# Charge and packing at an antibody interface with an ACT domain-containing protein

The site on this ACT domain-containing protein from an Elusimicrobiota bacterium posed a problem of mixed chemistry. Acidic and basic side chains lay close together on one helix, while neighbouring strands offered small nonpolar residues and backbone groups. An antibody Fv had to accommodate both surfaces at once. All structures were modelled, and every effect on binding is a prediction drawn from them rather than a measurement.

Target sequence: MKIKAVDCLEWKAPNKPGELLRFAAAFKKKGVDMDILWNCGPHGLIGGAAKKPAKLAAALKELGVQAQACTGFHIMGKDKAGALVKVFEKLSAAGINVDFCTALAAKGKFAAVVWVKDGDVAMARKALKA

Starting Fv: VH: EVKLHQSGAELVNPGASVKISCKAPGYPDTSNEMEWVKQRPGHGLEWIGEIHTNFLVANYNEKFKDKATFTADTSSNTAYMQLSSLTSDDSAVYYCAKEGFDYWGQGTTVTVSS VL: DIELTQSPSSMYASLGERVTITCKASQDIENKLNWFQQKPGKSPKTLIYHASHLEDGVPSRFSGSGSGQDYSLIISSLEFEDMGIYYCLQLEEKPRTFGGGTKLELK

The predicted pose of the binder on its target:
């Protein structure tokens, strides 16, 4: 199991049809290759990480978007039961709440990203050795 | 183990500008957020703000938004803070630190001549 | 902005004495509090992070406690090298804010 801290940007957008398409189309046009993309529609929040972080930042600036940096903890490994339990145990022992988590499994592998509050990121890096 | 190296002391005239550098080691890379802190003799510590060196996204303490400007060079792992329109109140030691403030630079003394 | 009030602002203590320095926040900061030591002419050195976690290489006589708005730094048996100024810092929100400092001097 491999854990790595990943630089992400998040920004607000209206929660209406076509908004996610607007960003995805702009990223395609500008050659922004996203590794992570998430959307929380009720909060009007979009975020992600790109292979070339500076390209993502520039694209959002051209779109007139105020983005803020955040840190995700990317977890990769074999798809087996309880793989994330070790990660959650480490964060719990450090007193860190998980703010958001997403995980996908495919073809015997899994990938997950875990987010914590801004003030907990430095502690989470220590707890996860990331 | 992680060492932040700041540029040397500056003696400057009132009204001038100064640019302080803070270089992080390229490995191990622990964070791309750099914090800036001011310390005047007898006045404690004040947070100036921070910059994410890969995104070039900055957050300023409102108190310093018209005084400090952050920039960075991602290829050299170096963050910069420019202080403008210097007055005697700007005479201080300025520190950089990593996110979470676990690692601090050695400090850069700025002296504004009277 | 979150205000941090340190007490005392300065103190004298004897070798071997138990020392307690407090930091009170103007609101709940959810244990997002660091403690630093600064010796004359040196940059700050982190002692405690996240209210109670001891930084690597810091002597075990240092400890941190507290929650919510009320936090303490404790030196169980004061040693000569512990003289200096101690600061707290909150990481709950921006702007980040520091306590006013506590100067610790040998009696």
């Amino acid at each position: 199991m491999k854990i790595k801290a990943v630089d992400c940007l998040e920004w607000k957008a209206p929660n209406k049809p076509g908004e996610l398409l607007r960003f995805a189309a702009a990223f395609k046009k500008k050659g922004v290759d996203m590794d992570i993309l998430w959307n929380c529609g009720p909060h009007g929040l979009i975020g992600g990480a790109a292979k070339k972080p500076a390209k993502l930042a520039a694209a959002l600036k051209e779109l007139g978007v105020q983005a803020q940096a955040c840190t995700g903890f990317h977890i990769m490994g074999k798809d087996k039961a309880g793989a994330l339990v070790k990660v959650f145990e480490k964060l719990s022992a450090a007193g860190i709440n998980v703010d958001f988590c997403t995980a996908l499994a495919a073809k015997g592998k899994f990938a997950a990203v875990v987010w914590v509050k801004d003030g907990d990121v430095a502690m989470a890096r220590k707890a996860l050795k990331a | 183990e992680v060492k932040l190296h700041q540029s040397g002391a500056e003696l400057v005239n009132p009204g001038a500008s100064v640019k302080i550098s803070c270089k992080a080691p390229g490995y191990p890379d622990t964070s791309n957020e750099m914090e800036w802190v001011k310390q005047r003799p007898g006045h404690g510590l004040e947070w100036i703000g921070e910059i994410h060196t890969n995104f070039l996204v900055a957050n300023y303490n409102e108190k310093f938004k018209d005084k400090a400007t952050f920039t960075a060079d991602t290829s050299s792992n170096t963050a910069y803070m420019q202080l403008s329109s210097l007055t005697s109140d700007d005479s201080a030691v300025y520190y950089c630190a990593k996110e979470g403030f676990d690692y601090w630079g050695q400090g850069t003394t700025v002296t504004v001549s009277s | 902005d979150i205000e941090l009030t340190q007490s005392p602002s300065s103190m004298y203590a004897s070798l071997g004495e138990r020392v307690t320095i407090t930091c009170k926040a103007s609101q709940d900061i959810e244990n997002k509090l660091n403690w630093f030591q600064q010796k004359p002419g040196k940059s700050p050195k982190t002692l405690i992070y996240h209210a109670s976690h001891l930084e690597d290489g810091v002597p075990s006589r240092f400890s941190g406690s507290g929650s919510g708005q009320d936090y303490s730094l404790i030196i169980s048996s004061l040693e000569f090298e512990d003289m200096g100024i101690y600061y707290c810092l909150q990481l709950e929100e921006k702007p980040r804010t520091f306590g006013g400092g506590t100067k610790l001097e040998l009696k």

Numbering is sequential along each chain. H: and L: mark the binder's heavy and light chains, and target residues carry no prefix. Each mutant was built on and compared with the reference, the best design up to that point.

## CDR-H2 and the surroundings of Asp118

For H:N54W + L:L91R, the prediction was essentially unchanged binding. The tryptophan packed on Pro53, which asparagine had only grazed, and the arginine hydrogen-bonded to the Gly119 backbone. Lost contacts, including the H:Glu99 salt bridge to Arg125, may have offset these gains. The reference stood.

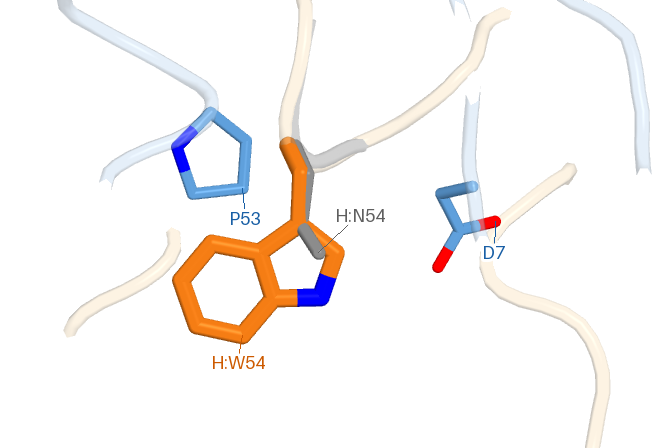
H:N54W beside target Asp7 and Pro53, with the old side chain gray, the new one orange and target residues blue. These views use one predicted model apiece and draw its polar contacts as dashes; the text goes by what most predictions agree on, which may be fewer bonds.

The H:E33R + L:L91I mutant was predicted to engage the target more strongly and became the reference. In CDR-H1, glutamate had placed a negative charge near Asp118, whereas arginine formed a salt bridge with it. Isoleucine in CDR-L3 touched Gly119 as lightly as leucine had, so the charge reversal was the likelier cause.

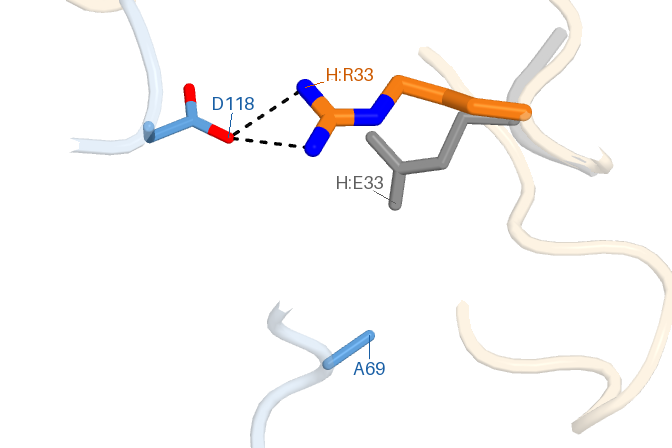
H:E33R with target Ala69 and Asp118.

The H:F55Y + L:R96G form gripped less tightly in the model and was set aside. Tyrosine kept much of the phenylalanine's packing around Cys8, Leu9 and Pro53 and added a hydrogen bond to the Asp7 backbone. Glycine, however, removed a CDR-L3 salt bridge to Asp118, plausibly the costlier change.

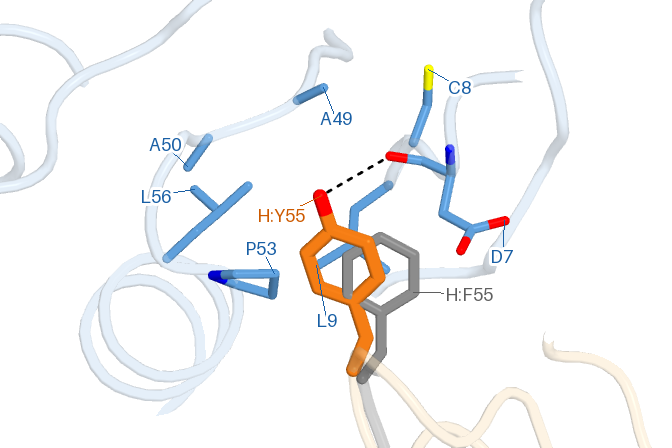
H:F55Y among target Asp7, Cys8, Leu9, Ala49, Ala50, Pro53 and Leu56.

## The loops facing Arg125 and Lys126

The H:S31T + H:N59D mutant lost predicted affinity. Threonine only skimmed Arg125 and the strand around Asp7, and aspartate gave up a faint contact with Gln68. Elsewhere, L:Lys94 lost its salt bridge to Asp118, which may have mattered more than either local change.

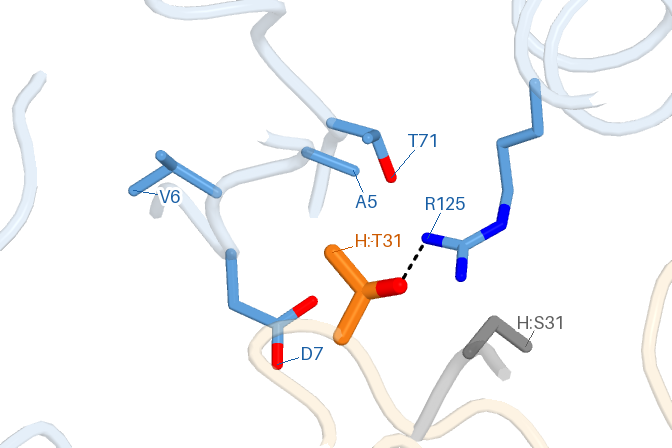
H:S31T near target Ala5, Val6, Asp7, Thr71 and Arg125.

After H:R33Y + H:D102Q, the model showed a large loss in affinity. Tyrosine packed on Ala69 instead of pairing with Asp118, and glutamine in CDR-H3 could not maintain the salt bridge to Lys126. Neutral groups apparently substituted poorly for these charges, although their separate costs were unresolved.

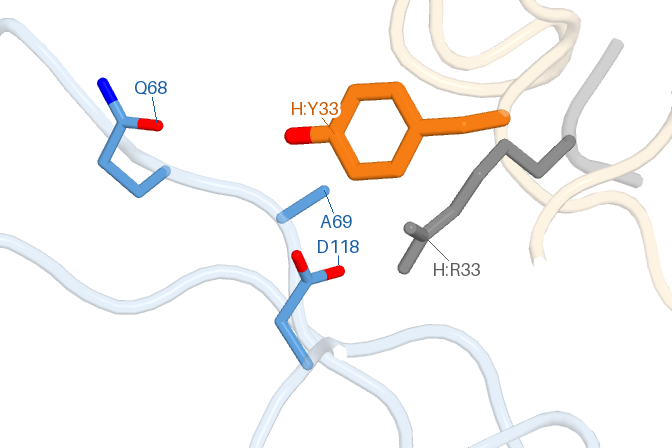
H:R33Y with target Gln68, Ala69 and Asp118.

For H:S31D + H:N59S + H:G100L, the prediction was reduced binding. Leucine added packing on Ala122, but aspartate formed no salt bridge with Arg125 and serine had no lasting contact. H:Asp29 gained an ion pair with Lys4, while H:Glu99 left Val121 and L:Lys94 again left Asp118, suggesting an unfavourable exchange.

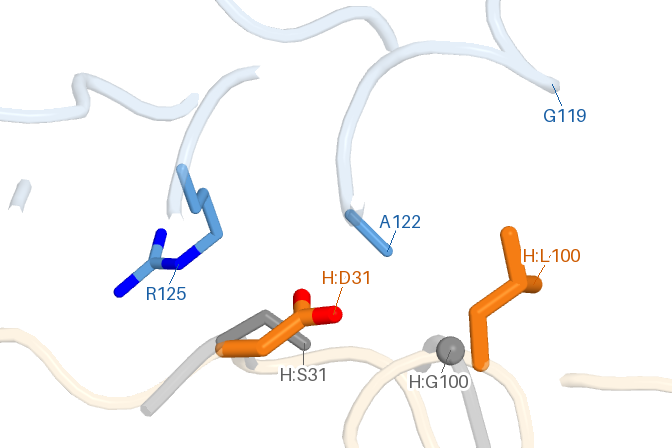
H:G100L and H:S31D with target Gly119, Ala122 and Arg125.

The H:S31A + L:Y49R mutant was computed to engage the target less strongly than the reference. Alanine, like serine, scarcely reached Arg125. The framework arginine preserved the tyrosine's packing on Met123 and Lys126 but brought a positive charge close to that lysine, a probable source of repulsion.

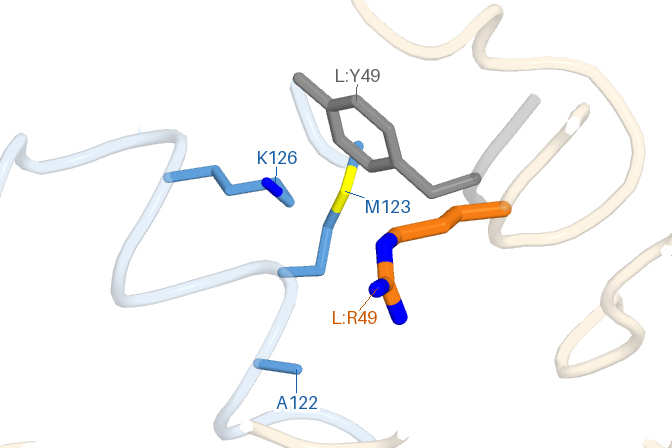
L:Y49R against target Ala122, Met123 and Lys126.

The H:D102E + L:E92D form was predicted to grip about as tightly, leaving the reference in place. The longer acid at H:102 still paired with Lys126, whereas the shorter one at L:92 lost its salt bridge to Lys117. That loss was either inexpensive or balanced by new contacts from H:Asp29 to Arg125 and from L:Ile91 to Gly119.

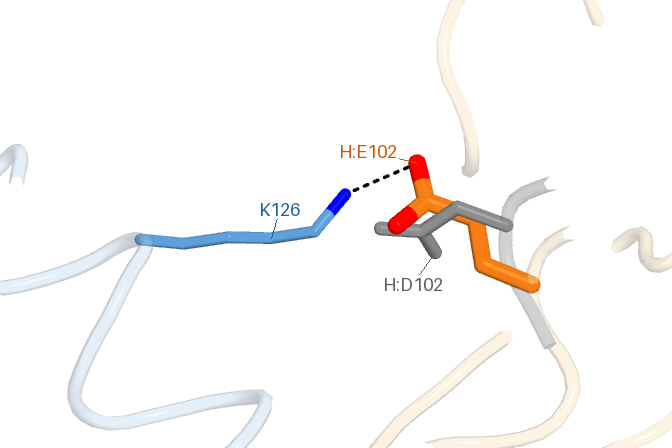
H:D102E with target Lys126.

The H:T30S + H:N32G mutant lost much of its predicted affinity. H:30 gave up a backbone hydrogen bond to Arg125, and glycine could bond to Asp7 only through its backbone. These modest changes did not fully explain the drop, though glycine may have loosened CDR-H1.

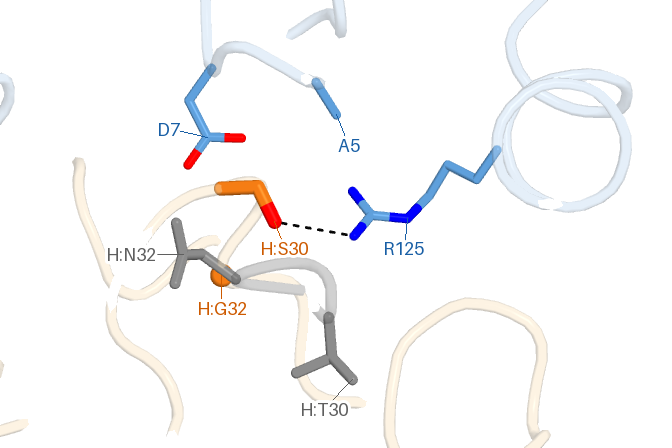
H:T30S and H:N32G near target Ala5, Asp7 and Arg125, with the old binder laid onto the new pose.

## The Asp7 strand and the segment from Lys117 to Asp120

After H:H52Y + L:K32R, the model showed a gain in affinity, and this mutant became the reference. The larger ring in CDR-H2 extended packing from Ala69 to Asp7. In CDR-L1, arginine retained the lysine's salt bridge to Asp120 and added packing on Lys117, despite their like charges. L:Ile91 also settled against Gly119. Broader contact with no loss of charge pairing probably accounted for the gain.

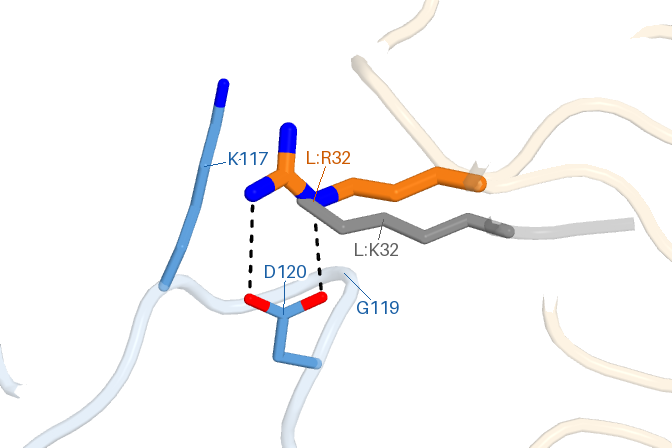
L:K32R with target Lys117, Gly119 and Asp120.

For H:R33E + L:I91L, the prediction was weaker binding. Restoring the original residues replaced the Asp118 salt bridge with opposed negative charges and loosened packing on Gly119. This supported the earlier pair of mutations in a new background, still without separating them.

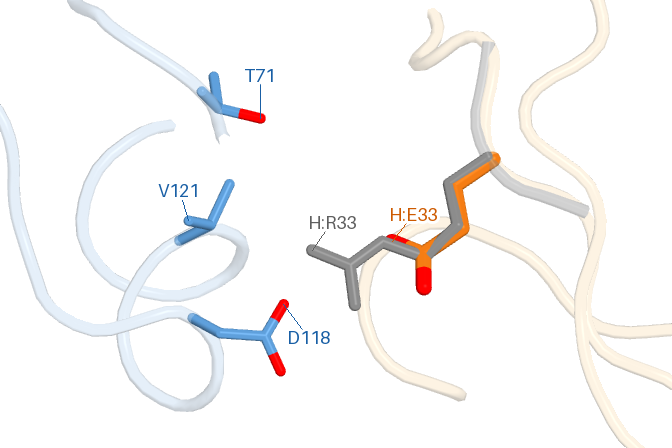
H:R33E near target Thr71, Asp118 and Val121.

The H:N54L + H:F55Y + H:E99N mutant was predicted to engage the target more strongly and was adopted as the reference. Leucine kept contact with Pro53 but gave up hydrogen bonds to Asp7 and Ala54, and H:Asn99 surrendered the salt bridge to Arg125. In exchange, tyrosine packed on Leu56 and bonded to the Ala50 backbone, while H:Thr30 packed on Val6 and bonded to the backbones of Ala5 and Asp7. This closer fit along the strand may have outweighed the losses. Tyrosine's presence here also suggested that L:R96G had been the liability when the two were combined.

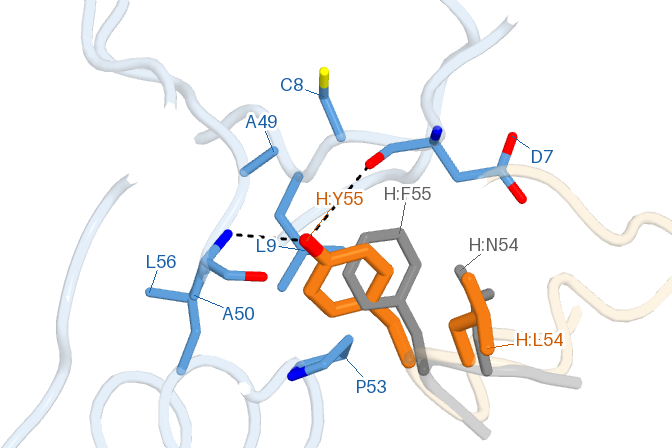
H:F55Y and H:N54L among target Asp7, Cys8, Leu9, Ala49, Ala50, Pro53 and Leu56.

The H:R33A + H:N99K + L:I91F form gripped far less tightly in the model. Alanine abandoned Asp118, lysine set a positive charge beside Arg125, and H:Thr30 lost its hold on Ala5 and Val6. Phenylalanine still packed on Gly119, so the charge changes were the more likely culprits.

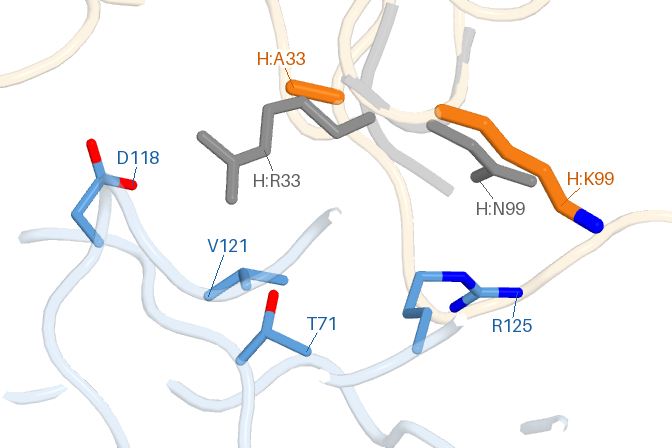
H:N99K and H:R33A with target Thr71, Asp118, Val121 and Arg125.

The L:I91D + L:E92I mutant suffered a large loss of predicted affinity. Aspartate hardly touched Gly119, isoleucine could not pair with Lys117, and both L:Arg32 and L:His50 lost contacts with Asp120. Since the Lys117 salt bridge had been lost before without a net penalty, an acid replacing nonpolar packing near this acidic segment was the stronger suspect.

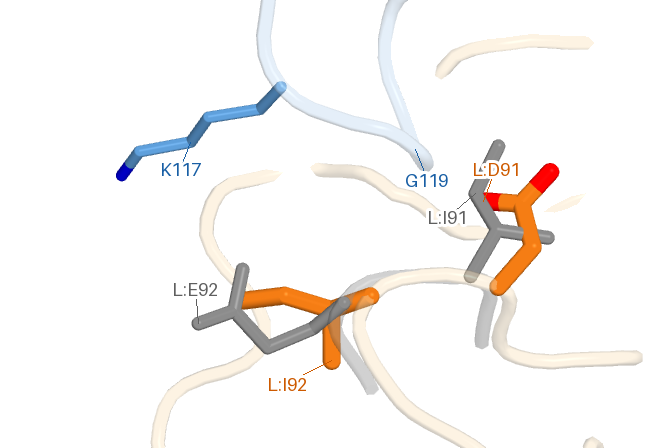
L:I91D and L:E92I with target Lys117 and Gly119.

After H:Y52N + L:R32E + L:K94N, modelled affinity fell far below that of the reference. H:Asn52 hydrogen-bonded to Asp7 but lacked the ring's packing on Asp7 and Cys70, and H:Thr30 left the strand. Glutamate turned the Asp120 salt bridge into a like-charge encounter, and L:Asn94 released Asp118. Any of these changes could have contributed.

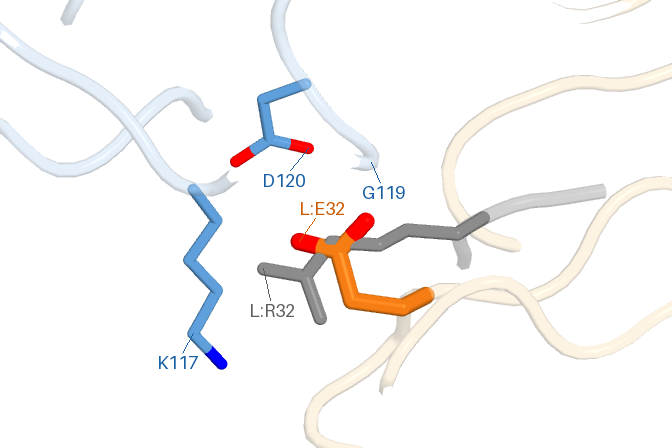
L:R32E with target Lys117, Gly119 and Asp120.

For H:Y52H + H:L54N + H:D102G, the prediction was sharply reduced binding. Histidine packed only on Ala69, and glycine eliminated the Lys126 salt bridge. H:Asn54 and H:Asn32 regained hydrogen bonds to Asp7, but H:Thr30 again lost its strand contacts. The recovered bonds appeared to be poor compensation.

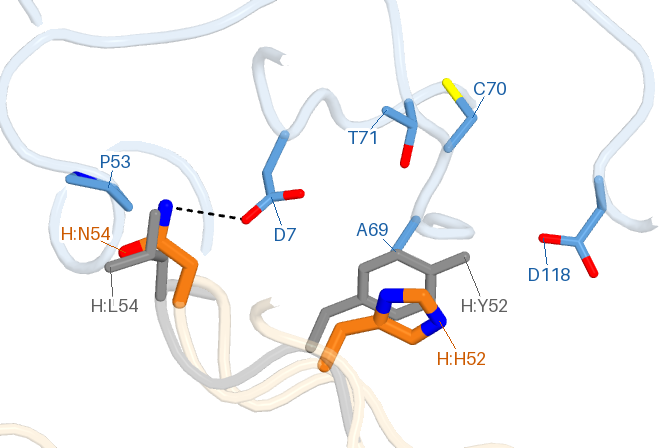
H:Y52H and H:L54N with target Asp7, Pro53, Ala69, Cys70, Thr71 and Asp118.

## The interface as a whole

The best design carried H:E33R + H:H52Y + H:N54L + H:F55Y + H:E99N + L:K32R + L:L91I. It was predicted to bind far better than the starting Fv, and its interface was modelled with confidence.

Final Fv: VH: EVKLHQSGAELVNPGASVKISCKAPGYPDTSNRMEWVKQRPGHGLEWIGEIYTLYLVANYNEKFKDKATFTADTSSNTAYMQLSSLTSDDSAVYYCAKNGFDYWGQGTTVTVSS VL: DIELTQSPSSMYASLGERVTITCKASQDIENRLNWFQQKPGKSPKTLIYHASHLEDGVPSRFSGSGSGQDYSLIISSLEFEDMGIYYCLQIEEKPRTFGGGTKLELK

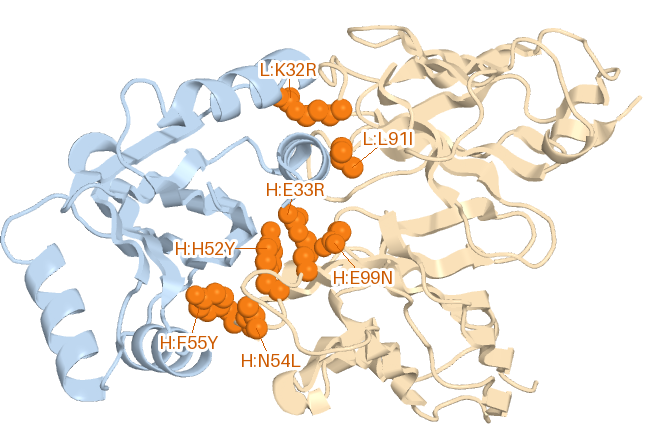
The final complex, with the target pale blue, the binder pale orange and side chains that differ from the start shown as orange spheres.

Because mutations always came in groups, the preferences at individual positions remained inferences. On the helix, the predictions favoured complementary charges: H:Arg33, L:Lys94 and L:Arg96 around Asp118, L:Arg32 at Asp120, and an acid of either length at H:102 facing Lys126. Salt bridges from H:99 to Arg125 and from L:92 to Lys117 appeared more dispensable.

Elsewhere they favoured close packing, with tyrosines at H:52 and H:55 on either side of the Asp7 contact, leucine at H:54 on Pro53, isoleucine at L:91 on Gly119, and H:Thr30 bonded along the strand backbone. They disfavoured acids at H:33, L:32 and L:91, bases at H:99 and L:49, glycine at H:32, and neutral replacements for the partners of Asp118 and Lys126.